# An antibody Fv against a halobacterial output domain

The target was a halobacterial output domain-containing protein from Halobacteriales: MSEMAESATRVVLSYDPAGIDEVSRFWVEDELGSDDVAEHLRDAHGTLAEGDAVEEFVSKGCGVPVSVTLRVERVDGGAEIGNETAINVRPWD

The starting design was an antibody Fv: VH: EVHLVESGGGLVQPGRSLRLSCAASGFTLRLHPMHWVRQAPGKGLEWVSDIIGYRGFTGYADSVKGRFTVSRDNAKNSLYLQMNSLRGEDTAIYYCAKATPRVVPEPNRGMDVWGQGTTVTVSS VL: DIQMTQSPILLSASVGDRVTITCRASQSISSKLNWYQQRTNGSPRLLIYAASNLQSGVPSRFSGSGSGTDFTLTINSLQPDDEADYYCQQSEGVFNYTFGAGTRLEIK

Backbone model:
């Protein structure tokens, strides 16, 4: 009997870099690519589908938060997000 | 079923401290923006504090900044408000409230679940 | 801080009436405005989010409109259960979610 639902092997999410202050961009992008954010995204979402978008809060420096919209560009495998699902966050083209 | 239950209110003298608790059930608290909102007797709603994001960023109204600290315990699925140096003007019903996680294109930043409130009276 | 000016402070109306409550922000908040109802001895209840979106479970006689600085809550065909205090609230920033001072709606 197969799994009741298929697990995703990878999720690719994107953000609009134009929405980030140029001065803050390095720190925001570094955090978005971090293991902490990847772990949070796996934990926060049971399922994700292409075209979904979620709001995340990250530091733009000095403990000041900014919200970033992450759009789900691609989901490889099933729709369920598990502990082994790879998370890739990158800027829009 | 989604519920918030506040506790820890009571009668205290000015200058003393209280810690309010808010127990969440039916959802994972750390995944939602969480707020404290108060209402003085016969008055309107006043936003007090929030905690947001996986890092737990915190914000405070000017009237409480430096005296109040919001926190959460993810293992207990609970929100807290530590209130120090209490003053008469802090007398109010204190509500905890949950905002909806945002999924664009229809962001909902409204506080869609509220507790019943816990009453804090600061009097000599 | 963004200040929210709500009017009227007190509104008296009859069952079946149509009433409007207004809210003005001190600076543009685009559509990031919410409306709440609070009945006597009750907790606040979300009615409208993002200026015009009806919250699930709220009767369709409630509606919201506006953007920028000027916003309106409309209640059509008032019912006795609509007797309550009403608050607008801006959610523009990450913090500091300011409420209006409130409107008391009395049904006569």
């Amino acid at each position: 009997m197969s799994e009741m639902a298929e697990s995703a092997t990878r999720v690719v999410l994107s953000y609009d870099p134009a929405g980030i202050d140029e001065v803050s961009r390095f720190w925001v992008e570094d955090e978005l690519g971090s293991d902490d954010v990847a772990e949070h995204l796996r934990d926060a979402h049971g399922t994700l589908a292409e075209g979904d978008a979620v709001e995340e809060f990250v530091s733009k420096g000095c403990g000041v938060p900014v919200s970033v919209t992450l759009r789900v560009e691609r989901v490889d495998g099933g729709a369920e997000i598990g502990n082994e699902t790879a998370i890739n966050v990158r800027p829009w083209d | 079923e989604v519920h918030l239950v506040e506790s820890g209110g009571g009668l205290v003298q000015p200058g003393r401290s209280l810690r309010l608790s808010c127990a969440a059930s039916g959802f994972t608290l750390r995944l939602h923006p969480m707020h404290w909102v108060r209402q003085a007797p016969g008055k309107g709603l006043e936003w007090v504090s929030d905690i947001i994001g996986y890092r737990g960023f915190t914000g405070y109204a000017d009237s409480v900044k430096g005296r109040f600290t919001v926190s959460r315990d993810n293992a207990k699925n609970s929100l807290y408000l530590q209130m120090n140096s209490l003053r008469g003007e802090d007398t109010a019903i204190y509500y905890c409230a949950k905002a909806t996680p945002r999924v664009v294109p229809e962001p909902n930043r409204g506080m869609d679940v509220w507790g019943q409130g816990t009453t804090v009276t600061v009097s000599s | 801080d963004i200040q929210m000016t709500q009017s009227p402070i007190l509104l008296s109306a009859s069952v079946g009436d149509r009433v409007t409550i207004t809210c003005r922000a001190s600076q543009s908040i685009s559509s990031k405005l919410n409306w709440y109802q609070q009945r006597t001895n009750g907790s606040p209840r979300l009615l409208i989010y993002a200026a015009s979106n009806l919250q699930s479970g709220v009767p369709s006689r409630f509606s919201g409109s506006g953007s920028g600085t000027d916003f309106t809550l409309t209640i059509n065909s008032l019912q006795p259960d609509d007797e309550a205090d009403y608050y607008c609230q801006q959610s523009e920033g990450v913090f500091n979610y300011t409420f209006g001072a409130g409107t008391r709606l009395e049904i006569k």

The site combined a helical face (Glu31, Asp36, Val37, His40, Asp43, Ala44), a strand (Glu55, Phe57, Val58) and nearby loop residues (Ser59, Gly63, Pro65). Heavy CDR-H1 and CDR-H2 met the helical face, CDR-H2 and light CDR-L3 covered the patch around target Phe57 and Pro65, and CDR-H3 reached target Glu55.

All structures and changes in binding described here were predicted computationally, and none was confirmed by measurement. Numbering runs sequentially along each chain rather than following an antibody scheme.

## The helical face and its neighbours

The first step was heavy L31I+Y54L. Heavy Leu31 had rested on target Ala44, while heavy Tyr54 hydrogen-bonded to target Glu31 and lay against Asp36, Val37 and His40. Predicted recognition of the target was far poorer than in the starting design. No reliable complex emerged. Leucine cannot supply tyrosine's hydrogen bond, a plausible cost, though the edits were not tested separately.

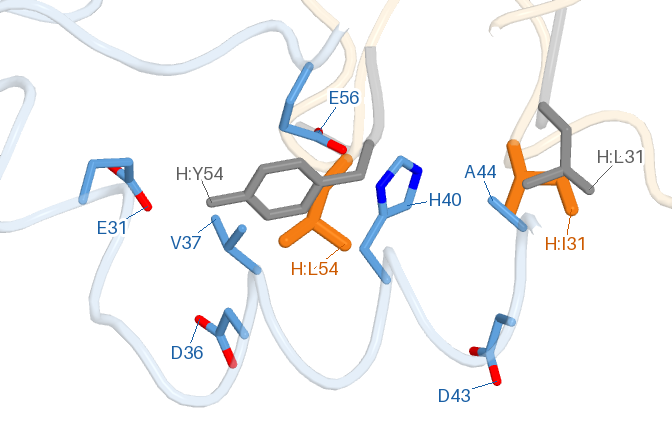
Heavy L31I+Y54L near target Glu31, His40 and Ala44, with old side chains gray, new ones orange and target residues blue. In every panel, a dashed line is a polar contact in that particular model; a bond that most other predictions lack is treated as absent in the text.

Heavy L31G, on its own, removed the side chain that touched target Ala44. Introduced into this binder, it was a predicted setback. Gly31 only grazed the helix, heavy Arg30 traded its salt bridge with target Asp43 for one with Glu39, and heavy Arg109 lost its bridge to target Glu55. These shifts may have cost more than was gained by heavy Thr28 settling on target Asp43.

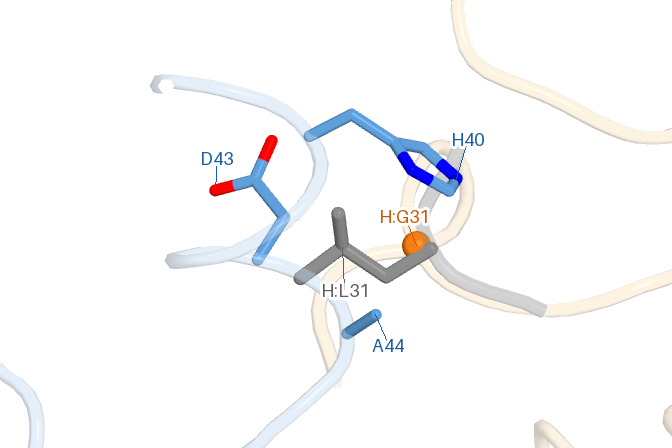
Heavy L31G beside target His40, Asp43 and Ala44, with the old binder laid onto the new pose.

Next came heavy R30H+I52Y. Heavy Arg30 had paired with target Asp43, and heavy Ile52 had leaned on target Phe57. The pair was flagged as probably far looser than the best design so far, and its placement was uncertain. A mostly neutral histidine is a weak partner for aspartate, and tyrosine may have crowded the space that isoleucine filled.

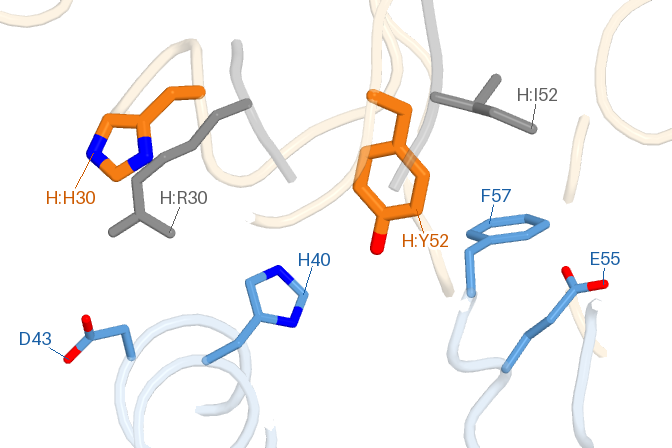
Heavy R30H+I52Y with target His40, Asp43, Glu55 and Phe57.

## CDR-H3 and the target strand

Heavy P101T+V103T changed a proline with no steady target contact and a valine that only brushed target Ala53. The variant showed improved predicted binding and became the best design so far. Heavy Thr101 and Thr103 formed main-chain hydrogen bonds with target Glu55 and Ala53, respectively, and the Thr103 hydroxyl also bonded to the Ala53 backbone. Heavy Val104 came to rest on target Asp52. Threonine favors extended conformations and has the backbone NH that proline lacks, so the pair probably helped the loop line up along the strand.

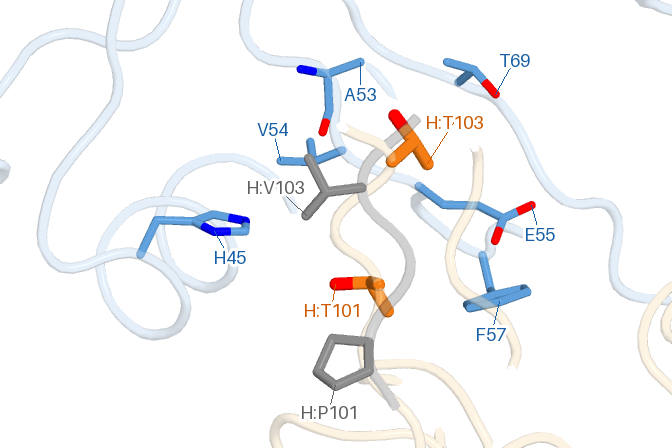
Heavy P101T+V103T beside target Ala53, Val54, Glu55 and Phe57.

## Around target Phe57 and its flanks

Heavy L31Q+G53Y followed. Heavy Leu31 now lay against target Asp43 and Ala44, and heavy Gly53 skimmed target Phe57. In this variant, predicted recognition was far poorer than in the best design so far. There was no dependable pose to inspect, but a tyrosine may simply not have fitted where glycine sat.

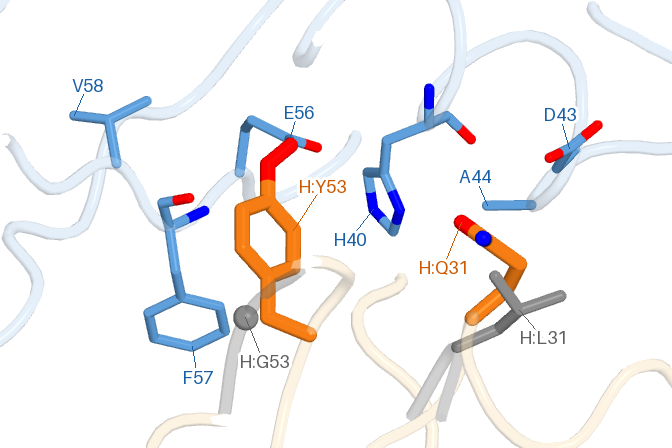
Heavy L31Q+G53Y near target Asp43, Ala44 and Phe57.

Heavy F57V+T101R altered both the ring spanning target Phe57, Val58, Ser59, Gly63 and Pro65 and the threonine paired with target Glu55. The combination was a large predicted setback, with no trustworthy complex. Valine would cover much less of that patch, and arginine may have disturbed the strand pairing despite the acidic neighbour.

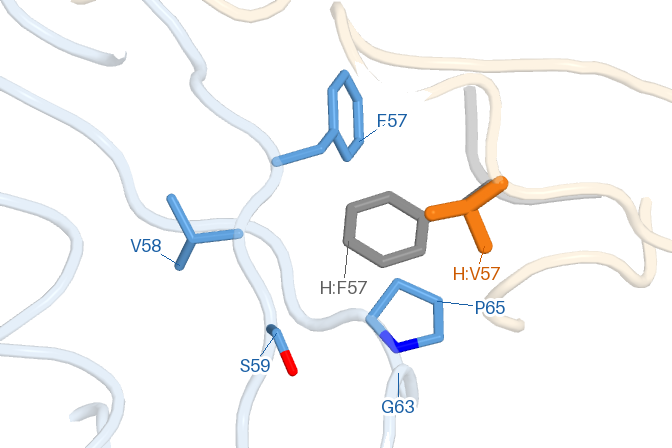
Heavy F57V by target Phe57, Val58 and Pro65, with the variant laid onto the earlier design's pose.

In heavy L31D+P33R, the outgoing leucine had touched target Asp43 and Ala44, and the proline had lain at the edge of target Phe57. This variant was probably far looser than the best design so far, and the modelling did not settle on a pose. Aspartate beside target Asp43 could be repelled, while arginine would bring bulk and charge toward an aromatic surface.

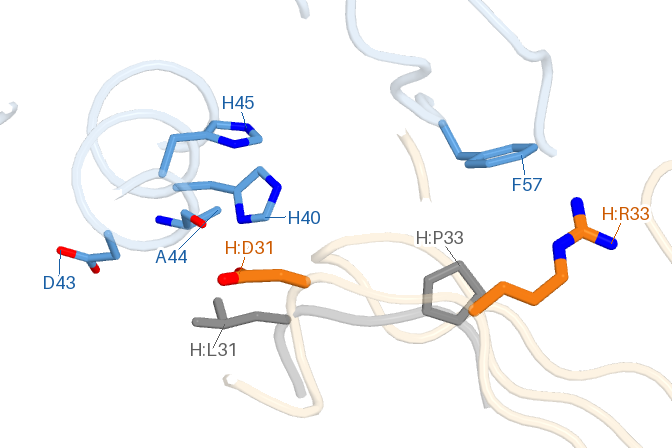
Heavy L31D+P33R near target Asp43, Ala44 and Phe57.

The next step, heavy I52N+R109T, replaced the isoleucine on target Phe57 and the arginine that held target Glu55 by a salt bridge and Ser67 by a hydrogen bond. The variant showed greatly reduced predicted binding and could not be placed with confidence. It gave up a nonpolar contact and a charge pair together, and either loss might have mattered.

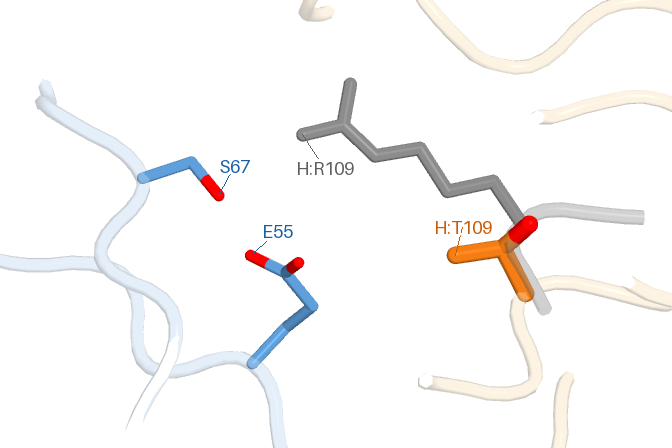
Heavy R109T with target Glu55 and Ser67.

Heavy T103M + light V94Q exchanged the threonine bonded to target Ala53 and the valine resting on target Phe57 and Pro65. Predicted recognition was poorer than in the best design so far. Heavy Met103 kept the main-chain bond and spread over target Val54, Glu55 and Thr69, but had no hydroxyl for the Ala53 backbone. Light Gln94 stayed on target Phe57 and left Pro65 for Val66 and Ser67. The broader contact apparently did not make up for what was lost.

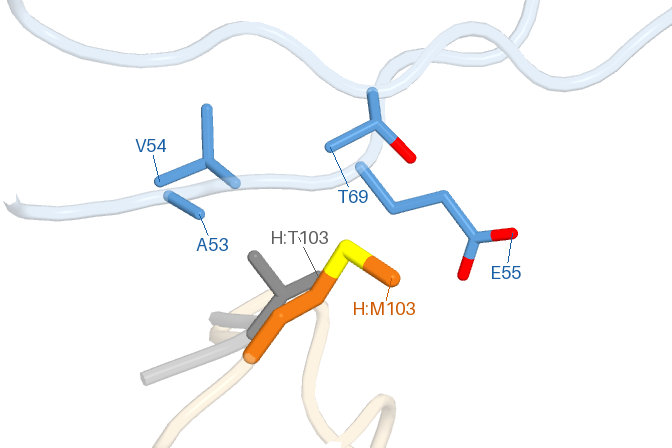
Heavy T103M beside target Ala53, Val54, Glu55 and Thr69.

## The heavy loops across helix and strand

Heavy L31G+P107I removed the leucine on target Asp43 and Ala44 and replaced a proline that had no steady target contact. Introduced into this binder, the pair was a predicted improvement and was carried forward. Heavy Gly31 and Ile107 made only glancing contacts, the latter with target Glu55. Heavy Thr28 settled on target Asp43, and heavy Arg30 gained a backbone hydrogen bond to His40 but lost its salt bridge. Heavy Phe57 also slipped off target Phe57. These contacts did not clearly explain the gain. Since L31G alone had fared worse earlier, the difference could lie in P107I, in the threonines now in CDR-H3, or in their combination.

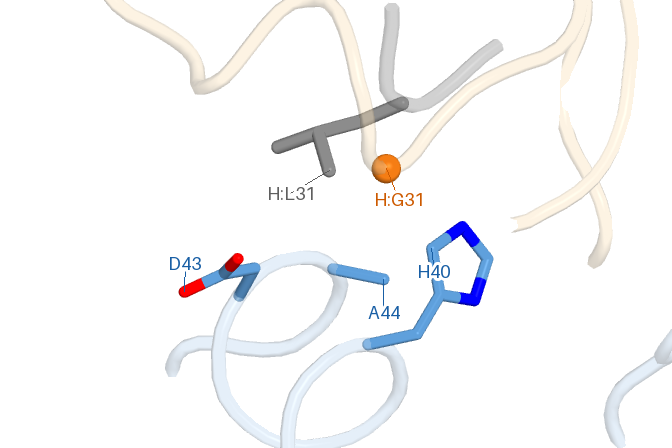
Heavy L31G beside target His40, Asp43 and Ala44.

Heavy F57W enlarged the ring lying on target Val58, Ser59, Gly63 and Pro65. It was flagged as probably tighter and became the best design so far. Heavy Trp57 gave up target Gly63 but restored contact with target Phe57. Heavy Arg30 regained its bridge to target Asp43, heavy Tyr54 bonded to the target Ser59 backbone, and heavy Arg102 bonded to target His45. The broader indole probably filled the patch better and helped seat the surrounding loops.

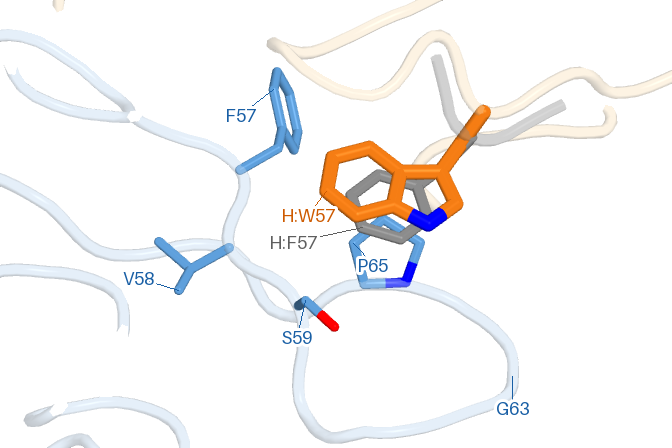
Heavy F57W with target Phe57, Val58, Ser59, Gly63 and Pro65.

Heavy T101N+R102V returned to CDR-H3. Heavy Thr101 had paired with and lain against target Glu55, while heavy Arg102 engaged target His45, the Thr47 backbone and, through a salt bridge, Asp52. The variant showed reduced predicted binding. Asn101 kept the main-chain bond without the packing, and Val102 merely grazed target Ala53 and Val54. Losing the arginine's polar network was a likely cause, though the asparagine may have contributed.

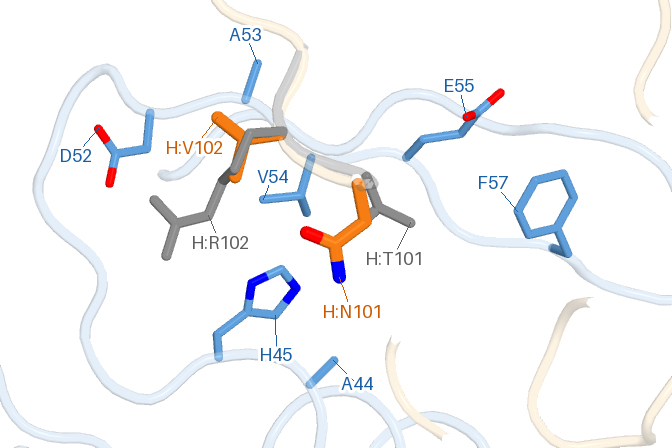
Heavy T101N+R102V near target His45, Asp52, Ala53 and Glu55.

Heavy R109N changed only the arginine paired with target Glu55. Predicted recognition was far poorer than in the best design so far. Asn109 made no lasting contact with the target, presumably being too short and lacking the charge. This single edit was the clearest evidence that the salt bridge mattered.

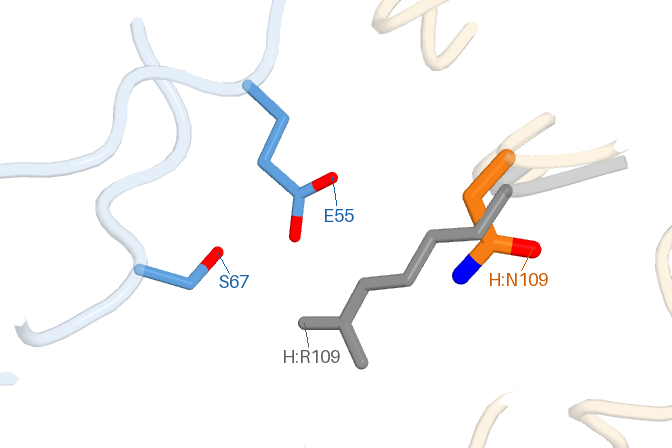
Heavy R109N with target Glu55 and Ser67.

Heavy T28V+A99Q altered a threonine resting on target Asp43 and an alanine with no steady target contact. Together they were a predicted setback. Val28 stayed on target Asp43, Gln99 brushed target Phe57, and heavy Pro33 moved against that ring. However, heavy Tyr54 and Arg102 lost their bonds to target Ser59 and His45, and heavy Thr101 no longer packed against target Glu55, suggesting that the loops had shifted unfavorably.

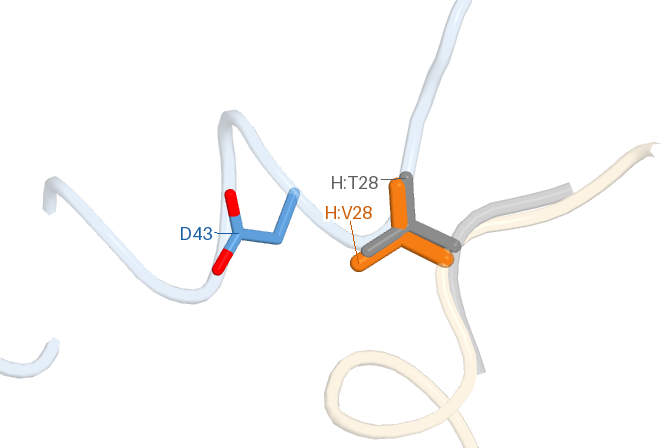
Heavy T28V beside target Asp43.

Heavy W57M+T101N replaced the indole covering target Phe57, Val58, Ser59 and Pro65, along with the threonine on target Glu55. The result was probably far looser than the best design so far. Met57 reached the same residues plus target Gly63, and Asn101 again kept only its main-chain bond. Heavy Arg30 lost target Asp43, heavy Tyr54 lost the Ser59 backbone, and light Phe95 left target Val64. A flexible methionine may have braced the interface less well than a rigid ring, although this step did not isolate it.

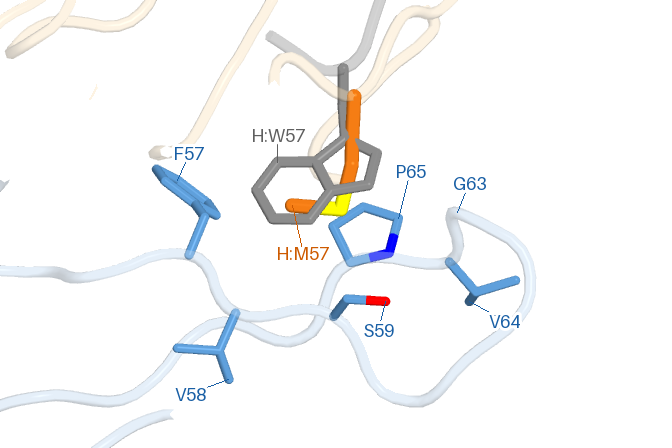
Heavy W57M with target Phe57, Val58, Ser59, Gly63 and Pro65.

In heavy R30Y+T103R, the outgoing arginine had bridged to target Asp43 and bonded to His40, and the threonine had bonded to target Ala53 and lain along Val54 and Glu55. The variant showed reduced predicted binding. Tyr30 kept the backbone bond to target His40 and lay on Asp43 without a charge pair. Arg103 kept its main-chain bond and reached target Thr69 but, like methionine earlier, lost the side-chain bond to the Ala53 backbone. Both polar losses could have contributed.

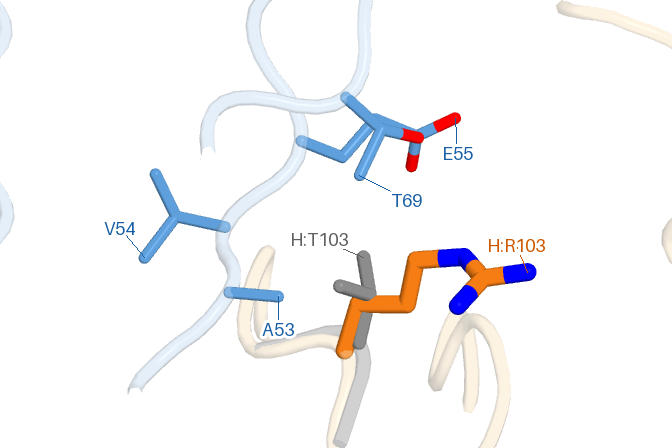
Heavy T103R beside target Ala53, Val54, Glu55 and Thr69.

## The whole interface

The best design overall carried heavy L31G+F57W+P101T+V103T+P107I, had a confidently modelled interface and was predicted to bind far better than the start: VH: EVHLVESGGGLVQPGRSLRLSCAASGFTLRGHPMHWVRQAPGKGLEWVSDIIGYRGWTGYADSVKGRFTVSRDNAKNSLYLQMNSLRGEDTAIYYCAKATTRTVPEINRGMDVWGQGTTVTVSS VL: DIQMTQSPILLSASVGDRVTITCRASQSISSKLNWYQQRTNGSPRLLIYAASNLQSGVPSRFSGSGSGTDFTLTINSLQPDDEADYYCQQSEGVFNYTFGAGTRLEIK

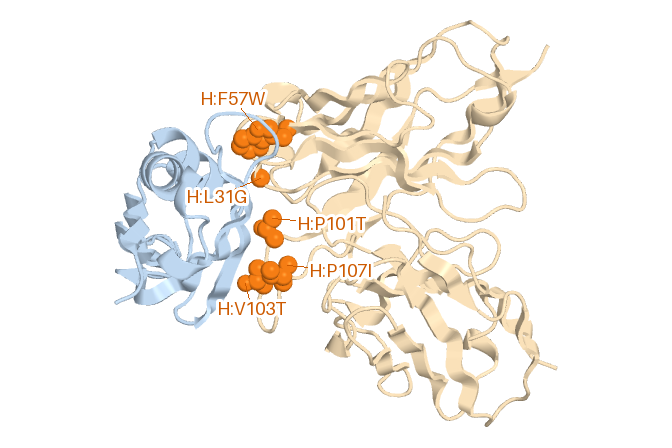
The final complex, with the target pale blue, the binder pale orange and side chains that differ from the start as orange spheres.

The predictions favored a CDR-H3 running along the target strand, with threonines at heavy 101 and 103 pairing with target Glu55 and Ala53. They also favored a broad aromatic at heavy 57 over target Phe57 and Pro65, flanked by nonpolar heavy Ile52 and light Val94, with heavy Tyr54 reaching the helical face. Arginines at heavy 30, 55, 102 and 109 met target Asp43, Glu31, Asp52 and Glu55, respectively. Support was most direct for Trp57 and Arg109, which were each tested by a single edit, whereas Gly31 was favored only in combination.

The predictions argued against removing those charge pairs, shrinking heavy 57, or trading the hydroxyl at heavy 103 for a longer side chain. Bulky residues at heavy 33, 52 and 53 and an acid at heavy 31 also looked unfavorable, though each was seen only alongside another edit.